User: How does this antibody Fv sit on its target, a conserved UPF0345 family protein from Gammaproteobacteria?

Target: MKSIGFSSSSTGRASVGVMVEGEYTFSTAEPEEMTVISGALNVLLPDATDWQVYEAGSVFNVPGHSEFHLQVAEPTSYLCRYL

Starting design: VH: EVQLVQSGAEVKKPGASVKVSCKASGYTFTKLSMHWVRQAPGQGLEWIGGIWPRSDYTIYRRKFQGRVTMTADTSTSTVYMELSSLRSEDTAVYYCARHNGTGLDYWGQGTLVTVSS VL: DVQVTQSPSSLSASVGDRVTITCRSSQSDFGGRFGDLLSWYLHKPGKAPQLLIYEASKRASGVPDRFSGSGSGTDFTLTISSLQPEDFATYYCMQSDEYPITFGQGTKVEIK

This is the structural model for those sequences.
């Protein structure tokens, strides 16, 4: 995984990145808005018991002070906004 | 008051398994993940893995993959860690610790596991 | 995996001294999702580790004001402004930005 952080007037504090095939788990301090740009993410959110697939163009939110899990079947790009 | 109470010390022979328990109280057990950290004599802290009780999702450090199993019993608010194929280098104090999303804020008292012939 | 490296591995200091311990992360030159979920722990023989600092700079409940954390990205510092007799311990940094969680190797602080 590679990730680049930035701030702009249109996004606020954000990061963009690419995840290769694999499994990932991230911790959150502030709430996050995740937008899938290309590919897909299979996501287990902190309050969920089941995985949900988000394809390109989809948006999902993660609460702060928590953790979420991802399964990535192909290289997938994303935008994360820190809220 | 949050408390994490672990099972007592264990003495095991090489090749055996050990199962350590961690009973949680004072918070909603399913809202936060539980982790296991060990310290071998003269060594630093080493993260073993974690479990998310709501989903039963687990993550193990690569070196323990295949030898460790973590489970959660929501009816008793208890997490278990089982380590198999024990070796002498597995002699350590094993801690459970709660992760609050930004750090390990509460720790159990520790469980000494001694592996000797 | 993200590695964190502490410096020094040990030090000796007198009561009242200012003590500084550093932690360096192997991630991330570009800032991305990595950085500020670094925490510091105090560990004494026979006791469980104790959280001192979370999110790089926030003091945990009940932790004395003499403990402070700073830094972001790859370089982090724990400072004890005036060392007390009860502060002799081993100190660990830990990153949890991305799993697996990793600890620094520890810094033993000895009182002269």
């Amino acid at each position: 995984m590679k990730s680049i952080g930035f701030s702009s007037s249109s996004t606020g504090r954000a990061s963009v990145g690419v995840m290769v095939e694999g499994e990932y788990t991230f911790s959150t301090a502030e709430p996050e808005e995740m937008t899938v740009i290309s590919g897909a993410l299979n996501v287990l959110l902190p309050d969920a018991t089941d995985w949900q697939v988000y394809e390109a163009g989809s948006v999902f939110n993660v609460p702060g002070h928590s953790e979420f899990h991802l399964q990535v079947a192909e290289p997938t790009s994303y935008l994360c906004r820190y809220l | 008051e949050v408390q994490l109470v672990q099972s007592g010390a264990e003495v095991k022979k090489p090749g055996a398994s050990v199962k350590v328990s961690c009973k949680a109280s004072g918070y909603t057990f399913t809202k936060l993940s539980m982790h296991w950290v060990r310290q071998a004599p003269g060594q630093g802290l080493e993260w073993i893995g974690g479990i998310w009780p709501r989903s039963d999702y687990t993550i193990y450090r690569r070196k323990f993959q295949g030898r460790v199993t973590m489970t959660a019993d929501t009816s008793t608010s208890t997490v278990y860690m089982e380590l198999s194929s024990l070796r002498s280098e597995d002699t350590a104090v094993y801690y459970c610790a709660r992760h609050n999303g930004t750090g390990l804020d509460y720790w159990g008292q520790g469980t000494l596991v001694t592996v000797s012939s | 995996d993200v590695q964190v490296t502490q410096s020094p591995s040990s030090l000796s200091a007198s009561v009242g001294d200012r003590v500084t311990i550093t932690c360096r992360s192997s991630q991330s030159d570009f800032g991305g999702r990595f950085g500020d979920l670094l925490s510091w722990y105090l560990h004494k023989p026979g006791k469980a580790p104790q959280l001192l600092i979370y999110e790089a700079s926030k003091r945990a409940s009940g932790v004395p004001d003499r403990f402070s954390g700073s830094g972001s990205g790859t370089d982090f510092t724990l400072t004890i402004s005036s060392l007390q007799p009860e502060d002799f311990a081993t100190y660990y940094c830990m990153q949890s930005d991305e799993y697996p969680i990793t600890f620094g190797q520890g810094t033993k602080v000895e009182i002269k």

Reply: Every structure and mutation effect here is inferred from computer predictions, not measured. Numbering is sequential along each chain; binder residues carry VH or VL, and the others are the target's.

VL CDR3 lies along a target strand, making backbone hydrogen bonds at Thr25 and Ser27. VH Ser33, VH Trp52, VH His99 and VL Tyr99 hydrogen-bond to Glu67. VH CDR2 covers Leu44, Trp51 and His69, while VL CDR1 reaches the target's N-terminus.

User: What happens with tyrosine in place of VL Phe30 and leucine in place of VL Asp97?

Reply: The phenylalanine rests against Ile4, and the aspartate grazes Phe26 and Ser27. This mutant ranks far lower than the start. It has no reliable pose, so contacts cannot explain why.

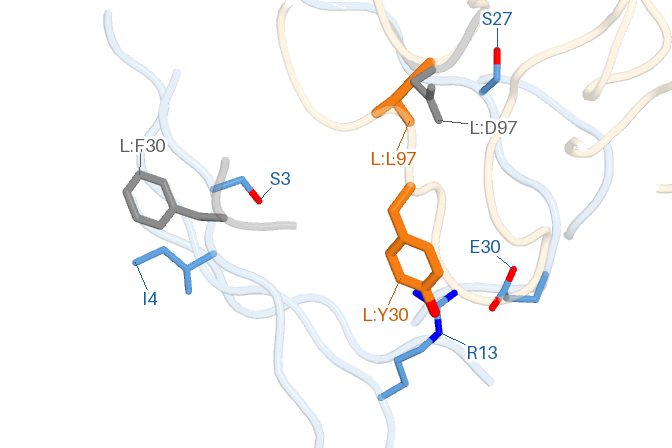
VL Phe30 to tyrosine and VL Asp97 to leucine, overlaid on the earlier pose near Ile4 and Ser27, with old side chains gray, new ones orange and target residues blue. Throughout, dashed lines are the polar contacts of just the one model drawn; a bond that most other predictions lack is treated as absent in the text.

User: And proline in place of VL Phe34, with phenylalanine in place of VL Tyr99?

Reply: VL Phe34 has no steady contact. The tyrosine pairs backbones with Thr25, packs against Thr25 and Glu67, and hydrogen-bonds to Glu67. The pair is predicted to strengthen binding, making this the current lead.

The proline meets Tyr82, and the new phenylalanine keeps everything except the Glu67 bond. Backbone bonds form from VH Gly101 to Glu67 and from VL Asp97 to Ser27. The loops may seat better, through either mutation.

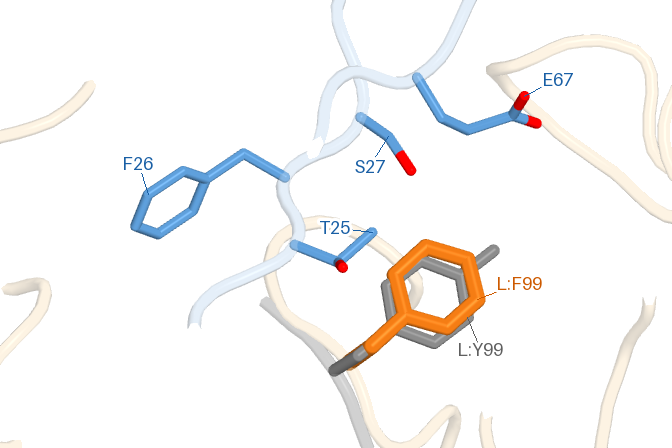
VL Tyr99 to phenylalanine, beside Thr25 and Glu67.

User: What about valine in place of VL Pro34 and leucine in place of VL Glu55?

Reply: The proline touches Tyr82; the glutamate skims Ala29 and His65. The change is predicted to be very harmful. No dependable pose emerges, leaving lost loop rigidity as only a guess.

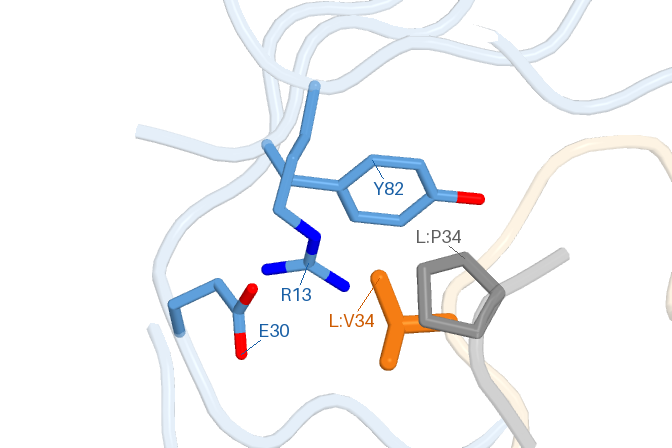
VL Pro34 to valine, overlaid on the earlier pose near Tyr82.

User: Arginine in place of VL Phe30, and tyrosine in place of VL Phe99?

Reply: VL Phe30 now rests on Met1, and VL Phe99 on Thr25 and Glu67. The mutant ranks lower than the current lead. Arginine still reaches Met1, and tyrosine regains its Glu67 bond while VH Gly101 loses its own. The hydroxyl may compete with that backbone bond, though arginine could also be responsible.

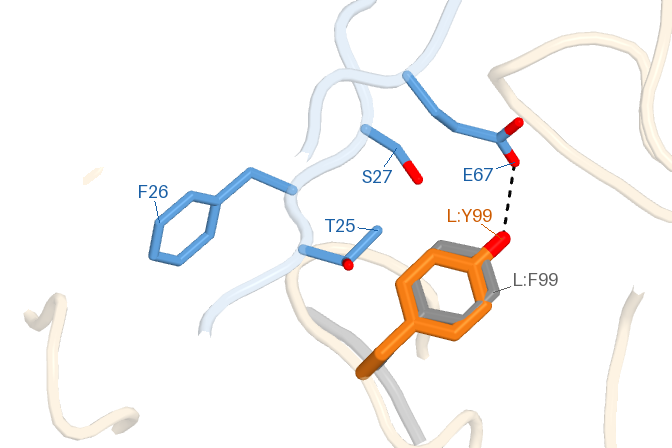
VL Phe99 to tyrosine, beside Thr25 and Glu67.

User: How about asparagine in place of VH Ser33 and lysine in place of VL Arg33?

Reply: The serine bonds to Glu67; the arginine lies against Met1 and Phe26 and forms a salt bridge with Glu32. These mutations are predicted to weaken binding sharply, and no trustworthy pose results. Preserving polarity and charge is apparently not enough.

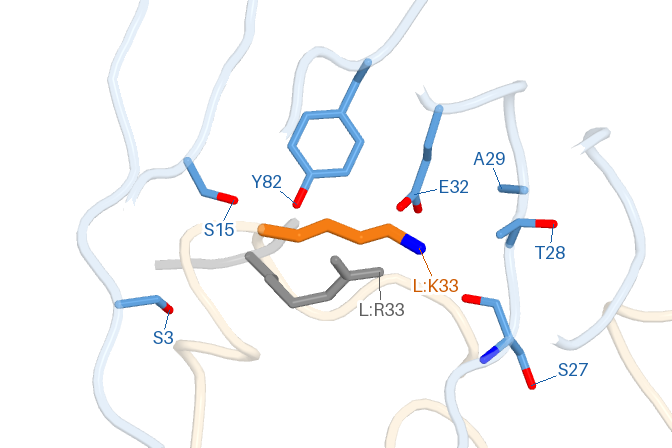
VL Arg33 to lysine, overlaid on the earlier pose near Ser27 and Glu32.

User: Leucine in place of VH Ser55, with histidine in place of VH Thr102?

Reply: The serine contacts Leu44, and the threonine Ala29 and His65. This mutant ranks much lower. Its placement is uncertain, but either larger side chain might crowd the interface.

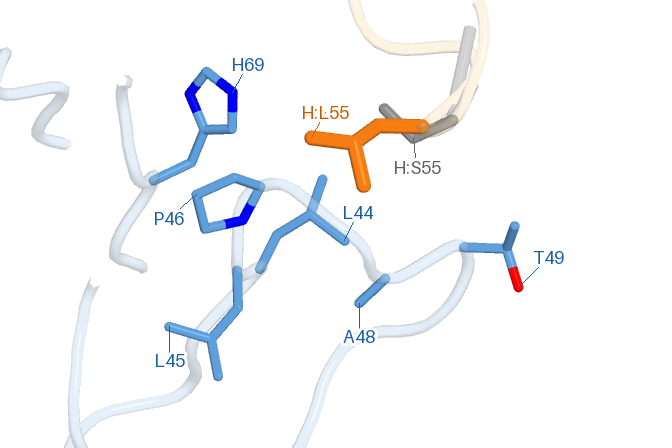
VH Ser55 to leucine, overlaid on the earlier pose near Leu44 and Pro46.

User: What does tyrosine do in place of both VH Ser33 and VL Pro34?

Reply: The serine bonds to Glu67, and the proline sits against Tyr82. The combination is predicted to be severely harmful. Without a credible pose, excess bulk is a plausible but unconfirmed cause.

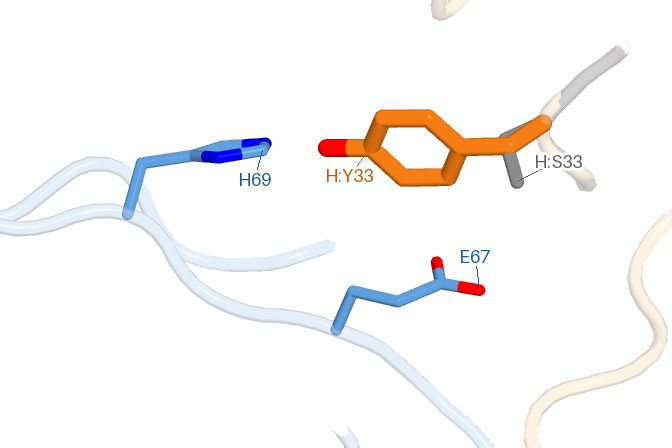
VH Ser33 to tyrosine, overlaid on the earlier pose near Glu67 and His69.

User: And arginine in place of VH Ser33, with valine in place of VL Gly32?

Reply: The serine's partner is Glu67, while the glycine makes a backbone bond with Ser3. The result ranks far lower. Arginine lies against Pro46 and Glu67 without a salt bridge, and valine hardly reaches Ser3. VH CDR2 loses contacts with Glu23, Thr25 and Leu44, suggesting that added bulk displaces it.

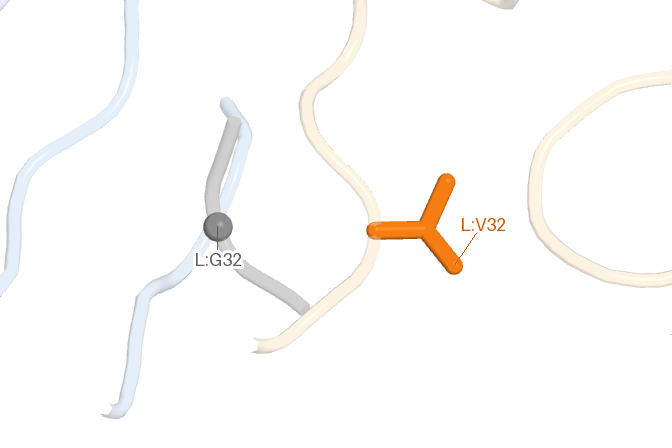
VL Gly32 to valine, with the old binder overlaid on the new pose and no target residue close enough to draw.

User: Tyrosine in place of VH Trp52, and serine in place of VH Gly101?

Reply: The tryptophan spans Thr25, Glu67 and His69, and both old residues bond to Glu67. This pair is predicted to weaken binding. The pose shifts: tyrosine retains only His69, and serine brushes Ser27 and Ala29. New backbone bonds elsewhere apparently cannot make up for the lost contacts.

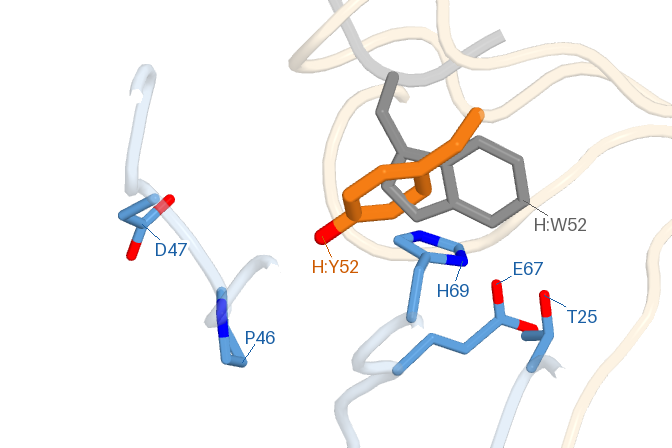
VH Trp52 to tyrosine, with Thr25, Glu67 and His69.

User: What about proline in place of VL Gly32 and isoleucine in place of VL Glu98?

Reply: The glycine bonds to Ser3, and the glutamate leans on Phe26. The mutant ranks higher and becomes the current lead. Proline meets Met1 and isoleucine keeps the Phe26 contact, although VH Gly101 loses its Glu67 bond. A nonpolar side chain probably suits the aromatic ring better, and proline may steady its loop, but their contributions cannot be separated.

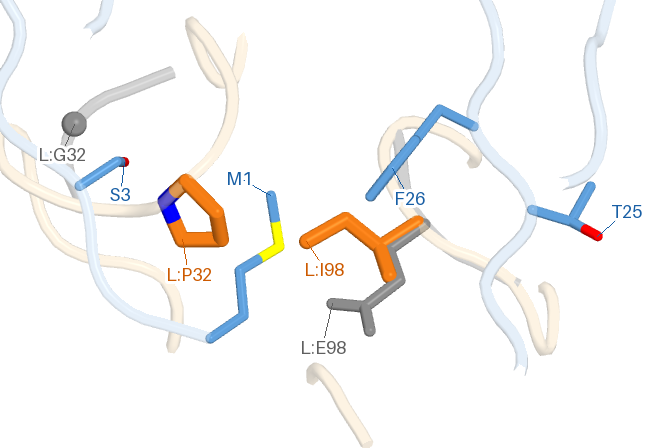
VL Gly32 to proline and VL Glu98 to isoleucine near Met1, Ser3 and Phe26, with the old binder overlaid on the new pose.

User: Threonine in place of VH Gly101, with histidine in place of VL Arg33?

Reply: The glycine now only grazes Ser27, Thr28 and His65 through Glu67. The arginine touches Phe26, bonds to the Ser27 backbone and pairs with Glu32. These mutations are predicted to be harmful. Threonine meets His65; histidine keeps the Ser27 bond and adds a backbone bond to Tyr82. Losing the salt bridge, or glycine's flexibility, may outweigh those gains.

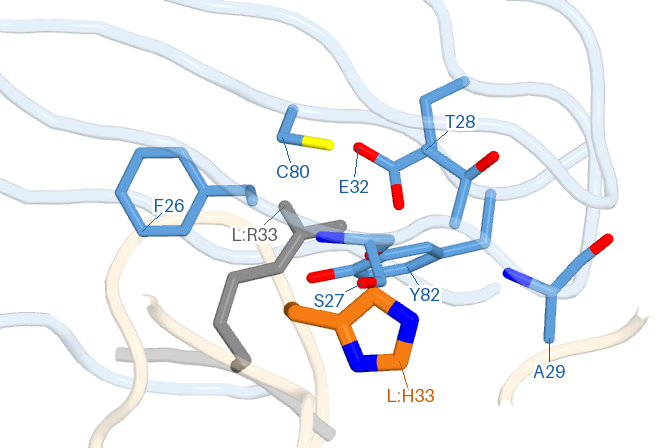
VL Arg33 to histidine, with Ser27, Glu32 and Tyr82.

User: How about histidine in place of VH Leu32 and glycine in place of VH Asp56?

Reply: Neither old residue touches the target consistently. The pair is predicted to be helpful and is carried into the current lead. The new residues make no steady contact either. VH Gly101 regains its Glu67 bond, while VL Pro32 leaves Met1 and VL Arg33 leaves Phe26. Direct contacts do not explain the gain; loop shape might.

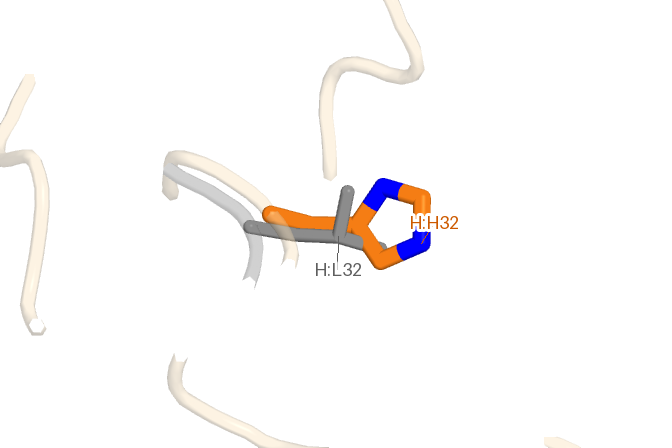
VH Leu32 to histidine, with no target residue close enough to draw.

User: Tyrosine in place of VH Ser33, and valine in place of VH Thr102?

Reply: The serine bonds to Glu67, and the threonine rests on Ala29. This mutant ranks much lower. Tyrosine bonds to His69 and the Glu67 backbone, and valine touches Ala29 and His65. However, VH Trp52 leaves Thr25 and Glu67 for Pro46. Every larger replacement for VH Ser33 accompanies a steep drop, which suggests limited room, though none comes alone.

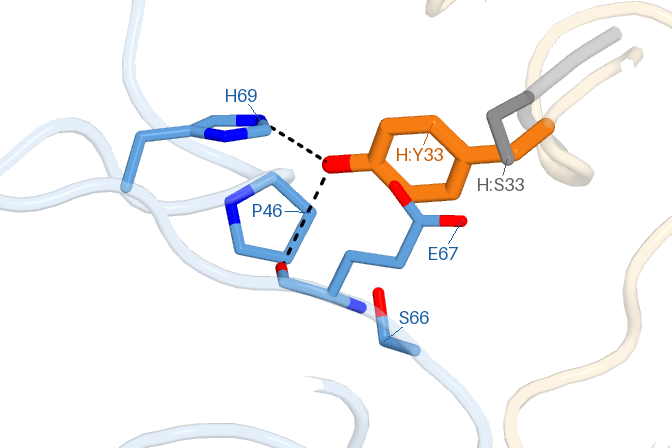
VH Ser33 to tyrosine, with Pro46, Glu67 and His69.

User: And aspartate in place of VH Asn100, with glycine in place of VL Pro32?

Reply: The asparagine skims His65 through Glu67. The proline now sits against Cys80 and Tyr82, with a backbone bond to the latter. The change is predicted to be harmless, ranking about level, so the current lead stays. Aspartate remains peripheral, glycine bonds to Ser3, and VL Arg33 recovers Phe26. VL CDR1 seems to have comparable alternative arrangements.

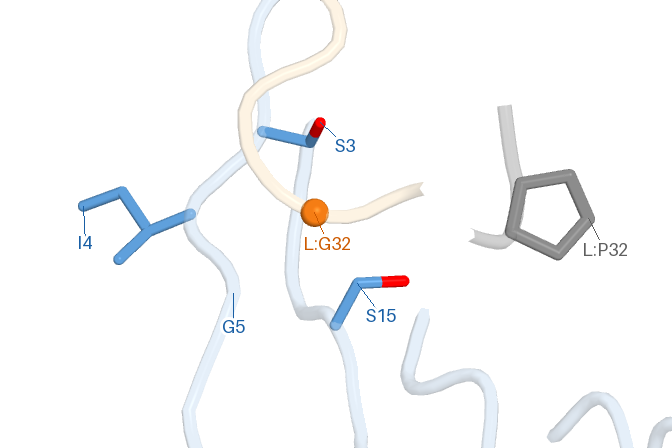
VL Pro32 to glycine near Ser3 and Ser15, with the old binder overlaid on the new pose.

User: Threonine in place of VL Leu37, and leucine in place of VL Phe99?

Reply: VL Leu37 covers Ser27, while the phenylalanine lies against Thr25 and Glu67. The mutations are predicted to weaken binding greatly. Threonine scarcely reaches Ser27, and the new leucine holds Thr25 but not Glu67. VH His99 and VH Gly101 also lose their Glu67 bonds, so the ring may help position that glutamate.

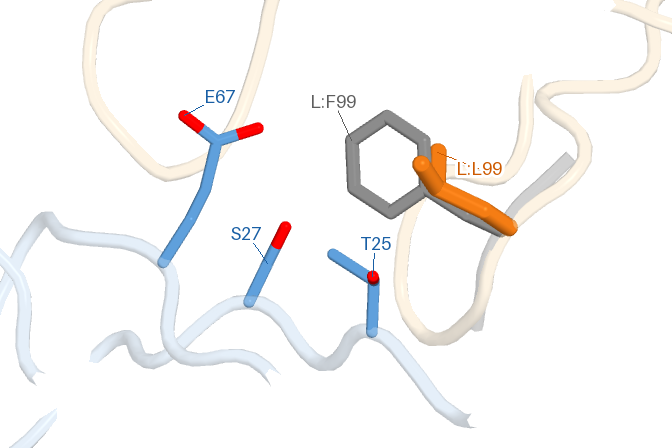
VL Phe99 to leucine, with Thr25, Ser27 and Glu67.

User: What about asparagine in place of both VH His99 and VH Gly101?

Reply: Both bond to Glu67, and the histidine also packs against it. The mutant ranks far lower. VH Asn99 keeps a hydrogen bond without the packing, VH Asn101 meets His65 instead, and VH Ser33 loses its Glu67 bond. Disruption of the network around that carboxylate is the likely cost.

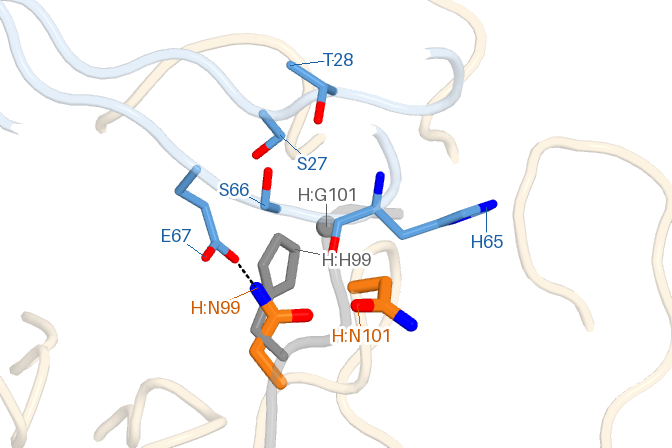
VH His99 and VH Gly101 to asparagine, near His65 and Glu67.

User: Serine in place of VH Arg54, with glutamate in place of VL Ile98?

Reply: The arginine lies against Asp47, and the isoleucine against Phe26. This combination is predicted to be very harmful. Both new residues keep those partners, so contacts alone do not explain it. Removing a positive charge near Asp47, or placing a negative one against Phe26, could be unfavorable.

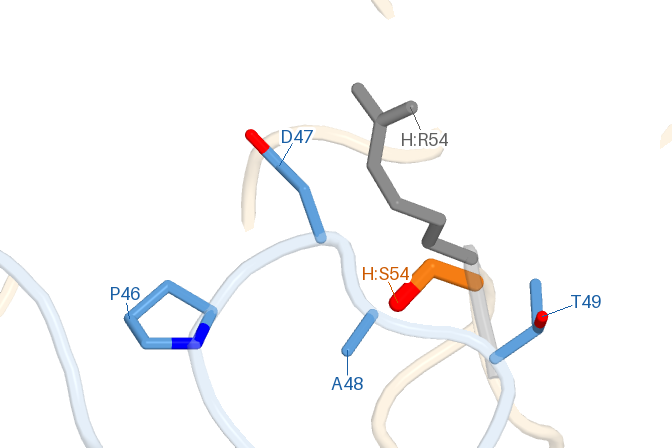
VH Arg54 to serine, beside Pro46 and Asp47.

User: Which design ranks highest overall?

Reply: The one carrying VH His32, VH Gly56, VL Pro32, VL Pro34, VL Ile98 and VL Phe99. It ranks far higher than the start, with a confidently predicted interface.

Final design: VH: EVQLVQSGAEVKKPGASVKVSCKASGYTFTKHSMHWVRQAPGQGLEWIGGIWPRSGYTIYRRKFQGRVTMTADTSTSTVYMELSSLRSEDTAVYYCARHNGTGLDYWGQGTLVTVSS VL: DVQVTQSPSSLSASVGDRVTITCRSSQSDFGPRPGDLLSWYLHKPGKAPQLLIYEASKRASGVPDRFSGSGSGTDFTLTISSLQPEDFATYYCMQSDIFPITFGQGTKVEIK

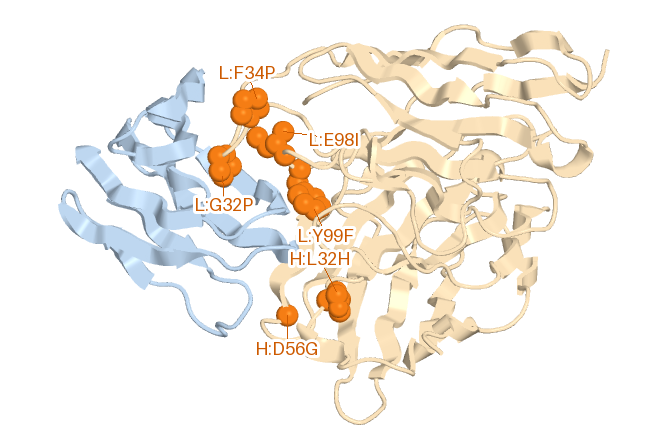
The whole final complex, with the target pale blue, the binder pale orange and side chains that differ from the start as orange spheres.

User: So what does this target want from a binder?

Reply: Since the mutations come in pairs, individual preferences are inferences. The predictions favor enclosing Glu67 with a small hydroxyl side chain at VH Ser33, hydrogen-bonding rings at VH Trp52 and VH His99, the bare backbone of VH Gly101, and a nonpolar aromatic ring at VL Phe99.

They also favor VL CDR3 backbone pairing with Thr25 and Ser27, hydrophobic VL Ile98 against Phe26, and VL Leu37 over Ser27. Around this core, they support keeping VL Pro34, VL Arg33, compact VH Ser55 at Leu44 and positive VH Arg54 near Asp47. They disfavor enlarging VH Ser33 or VH Gly101, shrinking the rings around Glu67, and trading that central network for new contacts at the edges.